A phenylalanine on a strand of the target, a DUF4286 domain-containing protein from Flavobacteriales, offers its aromatic ring to a 72-residue minibinder. The structures and outcomes described here all come from model predictions, and none from experiment.

Target sequence: MFIHNITTNVDESVVNDWLDWMHQTQIPAIMETGKFLSVKLCEVLVKEDLGGVTFAVQLTAETKEKLSSYLTDHSYKFKEAEMKLFNGKFGTFTTELKVISEYNH

Starting binder sequence: SIERKPVTLKDARGEDVPITFEYEKDGPAAPVVRKMYDAFLKAKAAQDRGEPVDVDAIPVLPADLKALFLPR

Predicted complex (target, then binder):
């Protein structure tokens, strides 16, 4: 399994609007692509206050092909949608992860 | 305008971890994102000197990203 991790710092002025939009619009639309098995939206717990609020959106794909297809064919429009609503009030960094093991109790 | 800034670290197994930052150059989020990017550059410089990544010095790294850099 593969994870597309999007870490987003969101300006405090729009955090509630960004969360509402993520829950109501963006995440449902991402899932509708059929490329991901699940999404996890987390707040990143930070030691120092840098400003804004930092979130991690973790999109889990079953295969590398599904992740690559999303990045090529779909990712652009979701980036555009976010910029249209929140331009200047957020920034991101992205990382691709391969799941090596997963333990549950 | 959108700034796009890459940095590549090595994980604990020596594999590349490419990281790409994106933000509006003049937006209110830009100073915070630049501080985040600078912390990753310091981590890369430490790796280039043969030093381990200090995951606690990168203030916004999600926990499962931190795990990439920790020895077993």
């Amino acid at each position: 399994m593969f994870i597309h991790n999007i870490t987003t710092n969101v300006d405090e002025s729009v955090v509630n609007d960004w969360l509402d939009w993520m829950h109501q619009t963006q995440i449902p639309a991402i899932m509708e692509t059929g490329k991901f098995l699940s999404v996890k939206l987390c707040e990143v717990l930070v030691k120092e206050d840098l400003g804004g609020v930092t979130f991690a959106v973790q999109l889990t794909a079953e295969t590398k092909e599904k992740l690559s297809s999303y990045l090529t064919d779909h990712s652009y429009k979701f980036k555009e949608a976010e910029m249209k609503l929140f331009n200047g009030k957020f920034g991101t960094f992205t990382t691709e992860l391969k799941v090596i093991s997963e333990y549950n109790h | 305008s959108i700034e796009r800034k890459p940095v590549t670290l090595k994980d604990a197994r020596g594999e590349d971890v490419p990281i790409t930052f994106e933000y509006e150059k003049d937006g209110p989020a830009a100073p915070v994102v630049r501080k985040m990017y600078d912390a990753f550059l310091k981590a890369k410089a430490a790796q280039d000197r043969g030093e381990p990544v200090d995951v606690d010095a990168i203030p916004v790294l999600p926990a499962d990203l931190k795990a990439l850099f920790l020895p077993r």

That phenylalanine is target F93, and binder residues I19, F21, M36, F40 and V60 start against it. The binder's second strand pairs with the target backbone at T92 and T94, while its helices and loops cover the neighbouring surface. Each variant changes the best design so far and is compared with it. Residues belong to the binder unless marked as the target's.

## Variant 1

The changes are A to F at position 29 and L to Y at position 68. A29, in the first helix, hydrogen-bonds backbone to backbone with target G88 and touches target K89 and F90; L68 rests on target L97. The predicted effect is strongly negative. F29 reaches target N9, V10, D11 and G51 but loses the backbone bond, while Y68 retains its contact. The ring may be too bulky here, though either change could contribute.

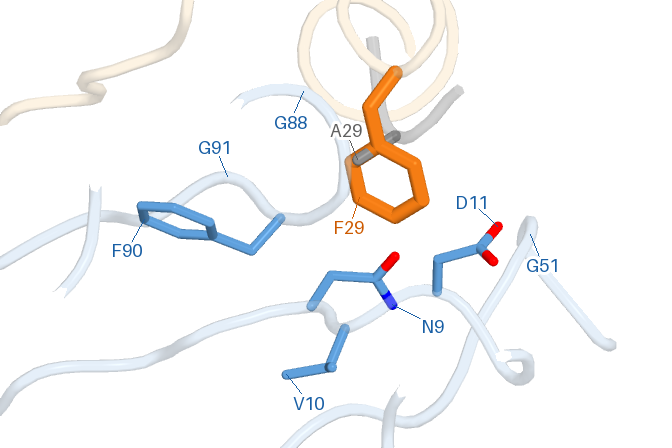
A to F at position 29 near target N9, D11, G88 and F90, with the old side chain gray, the new one orange and target residues blue. Dashes in these pictures mark polar contacts in a single prediction; only those that persist from model to model count as bonds in the text.

## Variant 2

This variant has E to Q at position 22, where the glutamate forms a salt bridge with target K79, and L to V at position 68, beside target L97. The predicted effect is neutral. Q22 gives up the bridge but keeps its backbone pairing with target T92, and V68 only grazes target L97. Neither weakened contact appears essential.

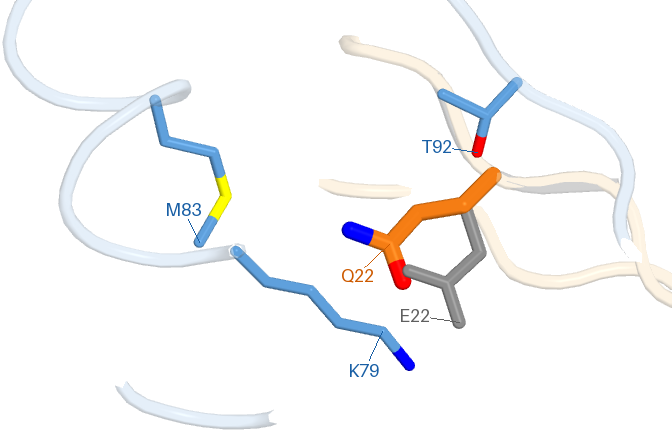
E to Q at position 22, with target K79, M83 and T92.

## Variant 3

A loop residue that just brushes target G88 changes, G to D at position 27. The result is a large negative predicted effect. D27 hydrogen-bonds to the backbone of target G88, but I2, E24 and P28 lose their original packing. The loop may need glycine's conformational freedom.

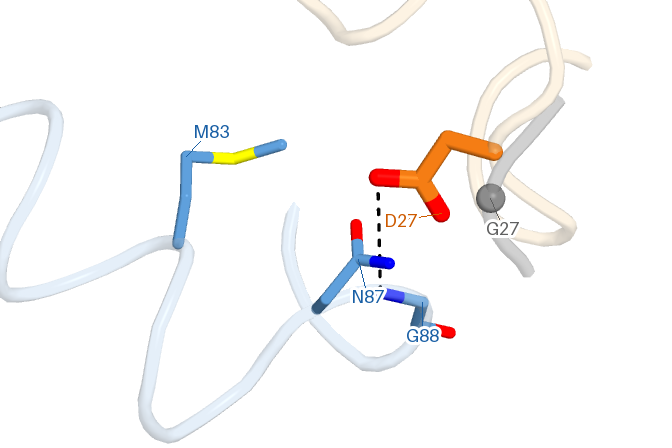
G to D at position 27 near target M83, N87 and G88, with the old binder overlaid on the new pose.

## Variant 4

Here the changes are F to H at position 21, L to V at position 61 and P to L at position 62. The old residues respectively touch target F93, graze target V44 and rest on target A56. Together their predicted effect is strongly negative. H21 keeps its partner and L62 adds target V44, but V61 makes no lasting contact and A29 loses its backbone bond. A more polar ring or a looser loop could be responsible.

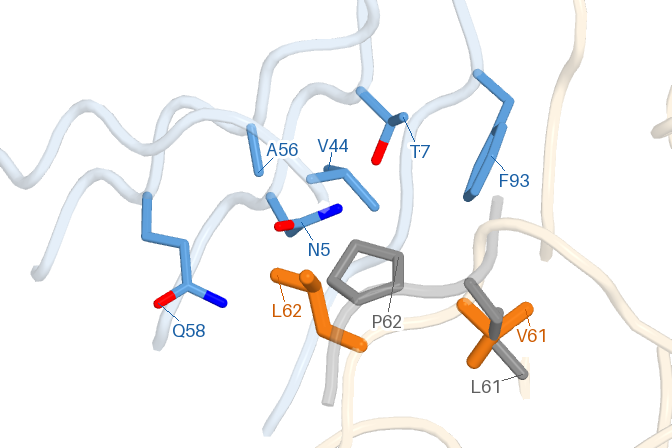
P to L at position 62 and L to V at position 61, near target V44, A56 and F93.

## Variant 5

I to F at position 19 replaces a strand residue lying against target F93, and D to N at position 64 replaces a hydrogen-bond partner of target Q58. The predicted effect is positive, and both changes carry forward. F19 covers target F93 and T95, and N64 preserves the bond. L61 now reaches target F93 and P18 bonds to target T95, although D56 loses its salt bridge to target K47. Broader aromatic packing is a plausible cause, but its share cannot be separated.

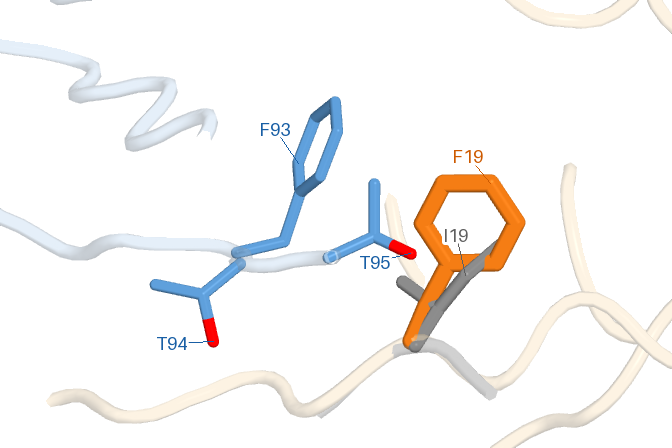
I to F at position 19, with target F93, T94 and T95.

## Variant 6

Next come F to N at position 19, which spans target F93 and T95, and L to F at position 68, now only skimming target L97. The pair has a strongly negative predicted effect. N19 hydrogen-bonds to target T95 but leaves target F93, while F68 settles on target L97. A polar bond probably makes a poor substitute for covering the ring.

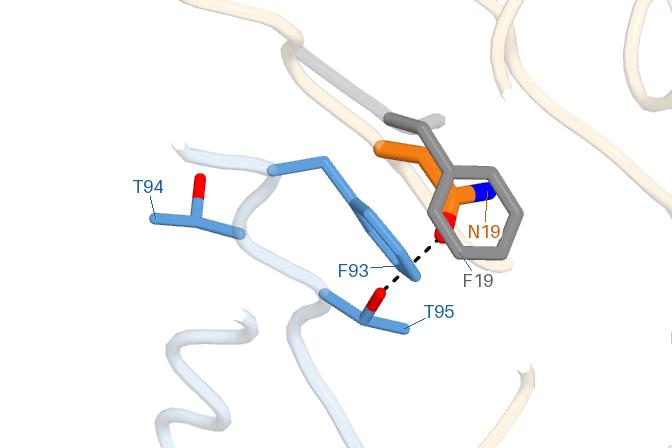
F to N at position 19, beside target F93, T94 and T95.

## Variant 7

The first helix receives V to T at position 32 and K to R at position 44. V32 touches target N9, L50 and G51; K44 has no persistent partner. The predicted effect is negligible, and neither change is kept. T32 trades packing on target G51 for a hydrogen bond to the backbone of target L50, perhaps an even exchange. R44 stays out of contact.

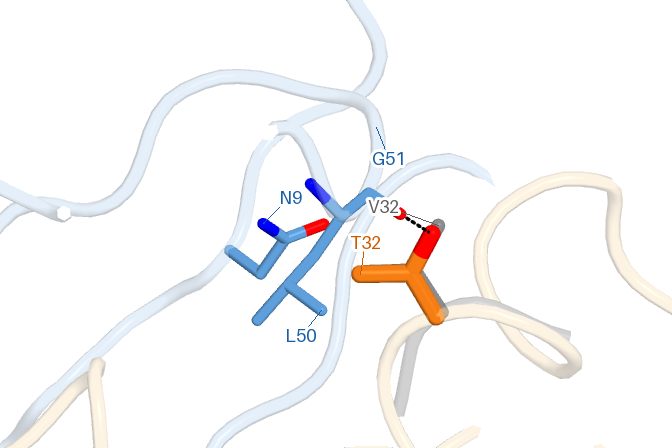
V to T at position 32, with target N9, L50 and G51.

## Variant 8

P to Y at position 18 alters a residue whose backbone bonds to target T95, and V to M at position 60 alters one touching target T54 and F93. Overall, the predicted effect is neutral. Y18 keeps the bond, which needs no particular side chain. M60 leaves target F93 for target V46 and L50, apparently swapping one nonpolar contact for another.

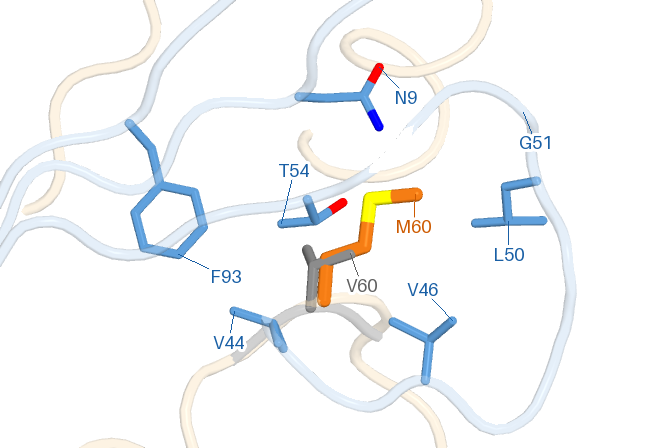
V to M at position 60, among target V46, L50, T54 and F93.

## Variant 9

V to T at position 32, against target N9, L50 and G51, returns with Y to F at position 37 and L to E at position 41, neither of which contacts the target steadily. The predicted effect is positive, and all three are retained. T32 bonds to the backbone of target L50 while preserving valine's packing; F37 and E41 remain off the interface. Since threonine brought no gain in variant 7, the other changes may act within the binder, but the contacts do not settle this.

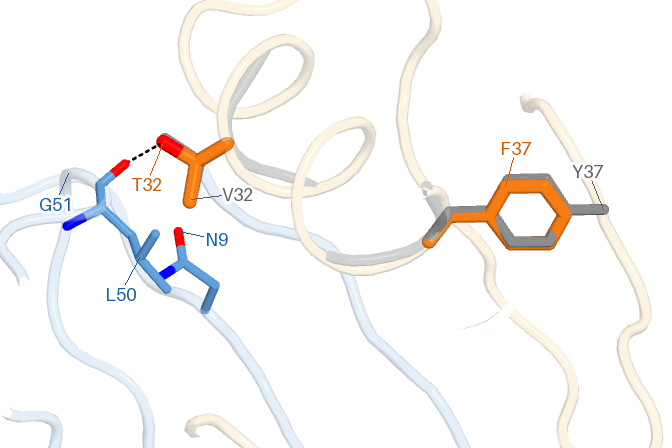
V to T at position 32 and Y to F at position 37, with target N9, L50 and G51.

## Variant 10

The pairing strand takes F to W at position 21, against target F93, and E to L at position 22, the partner of target K79. This time the predicted effect is negative. Both new side chains touch target T92, but the salt bridge disappears, R4 lies near the like-charged target K79, and M36 and V60 lose target F93. Crowding and repulsion are both possible causes.

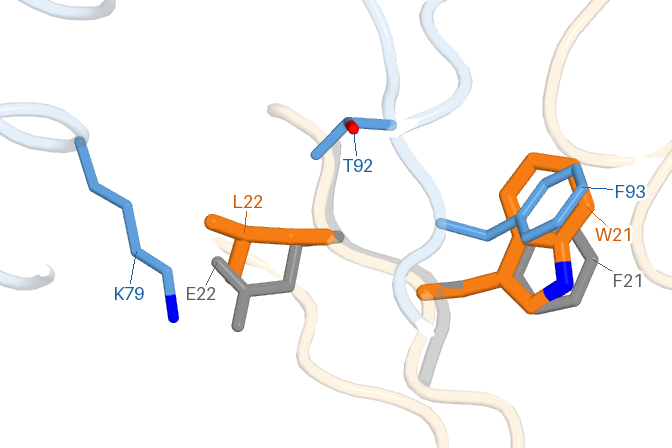
E to L at position 22 and F to W at position 21, with target K79, T92 and F93.

## Variant 11

The only change is A to M at position 39, a first-helix site with no regular target contact. Its predicted effect is positive, so it joins the best design so far. M39 lies against target L50. The long, flexible, nonpolar side chain probably bridges a gap that alanine cannot.

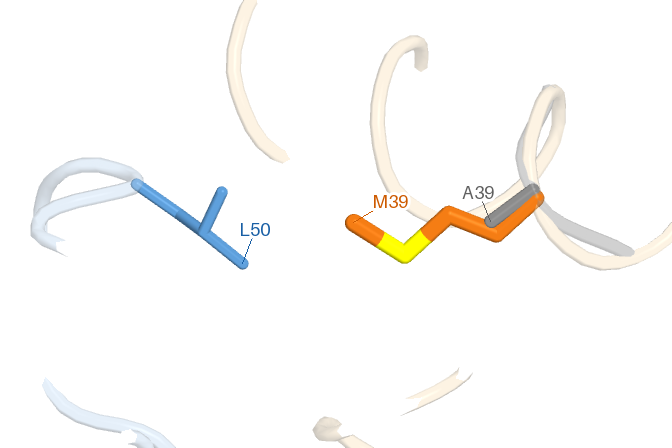
A to M at position 39, beside target L50.

## Variant 12

This variant combines R to V at position 13, Y to T at position 23 and N to Q at position 64. R13 has no stable partner, Y23 skims target F90 and G91, and N64 bonds to target Q58. The combined predicted effect is negative. V13 stays clear, T23 bonds to the backbone of target F90, and Q64 loses its hydrogen bond. Glutamine may be too long, though the changes are not separated.

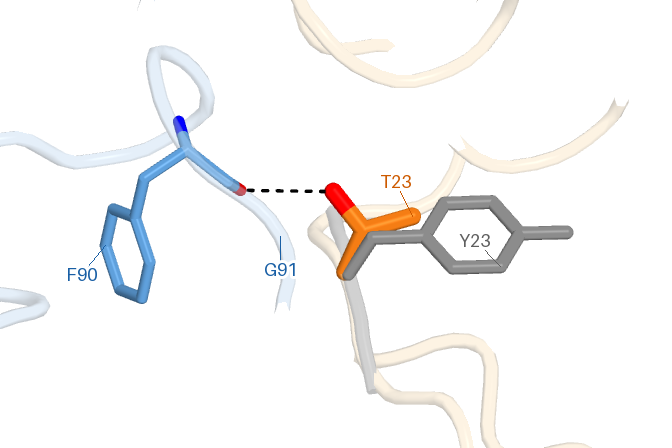
Y to T at position 23, with target F90 and G91.

## Variant 13

A to F at position 29, where alanine meets target G88, K89 and F90, now appears alone. The predicted effect is strongly negative. F29 again reaches target N9 through D11, and here the backbone bond survives. However, P28 loses target K89 and T32 loses target N9, suggesting that the ring displaces its neighbours.

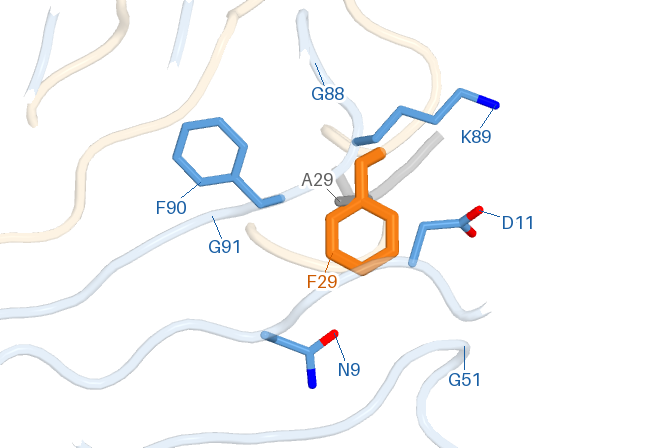
A to F at position 29, among target N9, D11, G88, K89 and F90.

## Variant 14

P to K at position 62 replaces the loop proline resting on target A56. A large negative predicted effect follows. K62 finds no lasting partner, M36 and L61 lose target F93, and M39 loses target L50. Proline probably supplies both a compact nonpolar surface and a loop shape that positions other contacts.

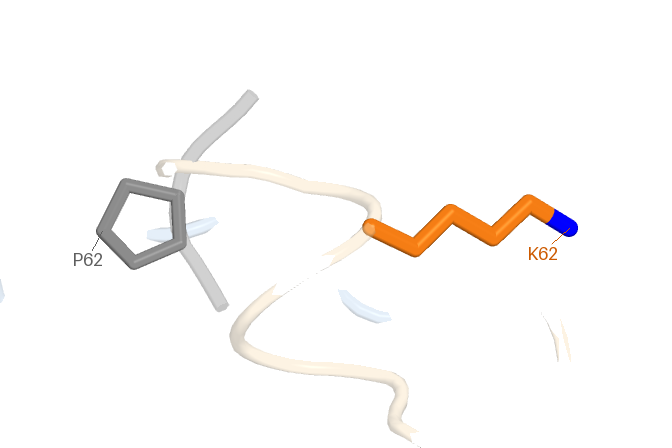
P to K at position 62, with the old binder overlaid on the new pose and no target residue near enough to draw.

## Variant 15

E to N at position 22 affects the partner of target K79, while L to A at position 61 shortens a side chain on target F93. The predicted effect is markedly negative. N22 retains only its backbone pairing, A61 touches target V44 instead, and V60 also leaves target F93. Because variant 2 tolerates losing the salt bridge, reduced packing is the likelier explanation.

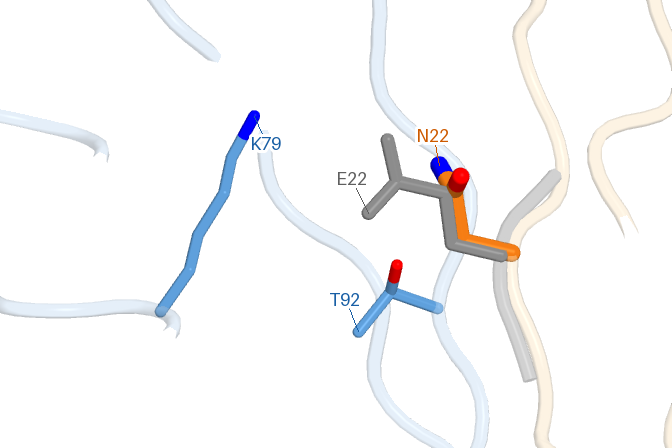
E to N at position 22, with target K79 and T92.

## Variant 16

F to W at position 21, against target F93, is made by itself. The predicted effect is negative. W21 adds target T92, but M36 and V60 again lose target F93, and T32 loses target N9. The larger ring seems to crowd out other residues even with E22 intact.

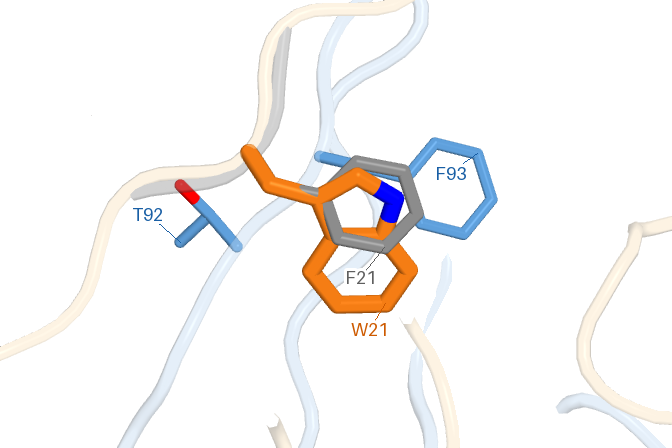
F to W at position 21, with target T92 and F93.

## Variant 17

The changes are V to A at position 17, F to I at position 21 and L to F at position 65. V17 grazes target T95, F21 touches target F93, and L65 lies on target N5, T95 and L97. Their predicted effect is strongly negative. A17 loses touch, while I21 and F65 keep the same partners. The contacts leave this result largely unexplained.

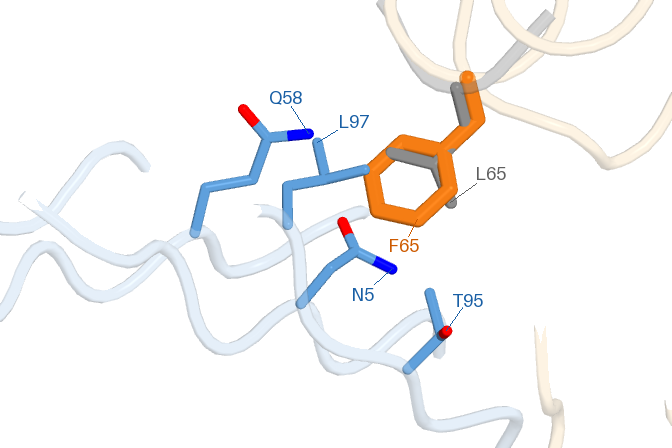
L to F at position 65, with target N5, Q58, T95 and L97.

## The overall best design

Variant 11 is the overall best, with a confidently modelled interface and a strongly positive predicted effect relative to the start. It carries F19, T32, F37, M39, E41 and N64.

Final binder sequence: SIERKPVTLKDARGEDVPFTFEYEKDGPAAPTVRKMFDMFEKAKAAQDRGEPVDVDAIPVLPANLKALFLPR

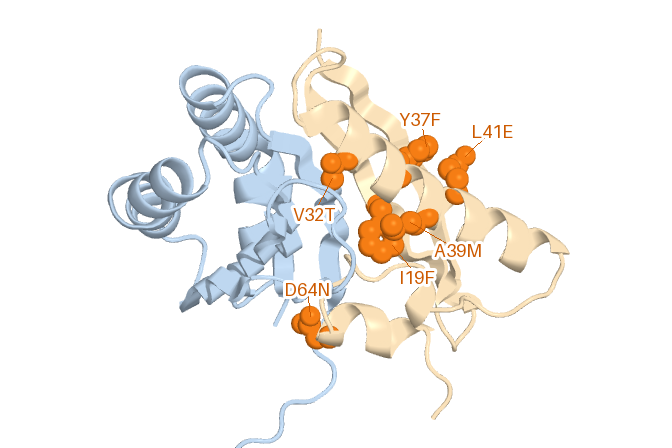
The final complex, with the target pale blue, the binder pale orange and side chains that differ from the start as orange spheres.

## What the predictions favor

The predictions favor nonpolar packing around target F93 from F19, F21, M36, F40, V60 and L61, alongside backbone pairing from positions 20 and 22. Target L50 suits a long nonpolar side chain at position 39, and its backbone accepts a hydrogen bond from T32. N64 reaches target Q58, and L65 covers target N5, T95 and L97. The salt bridge to target K79 appears optional.

Near target G88, the predictions favor glycine at position 27 and a small residue at position 29; near target A56, they favor proline at position 62. Changes to avoid are aspartate at 27, phenylalanine at 29, tryptophan at 21 and lysine at 62. Polar residues at 19 or 21 and shorter ones at 61 also look unfavorable, although they appear only in combinations. Added contacts seem most useful when they leave the existing packing in place.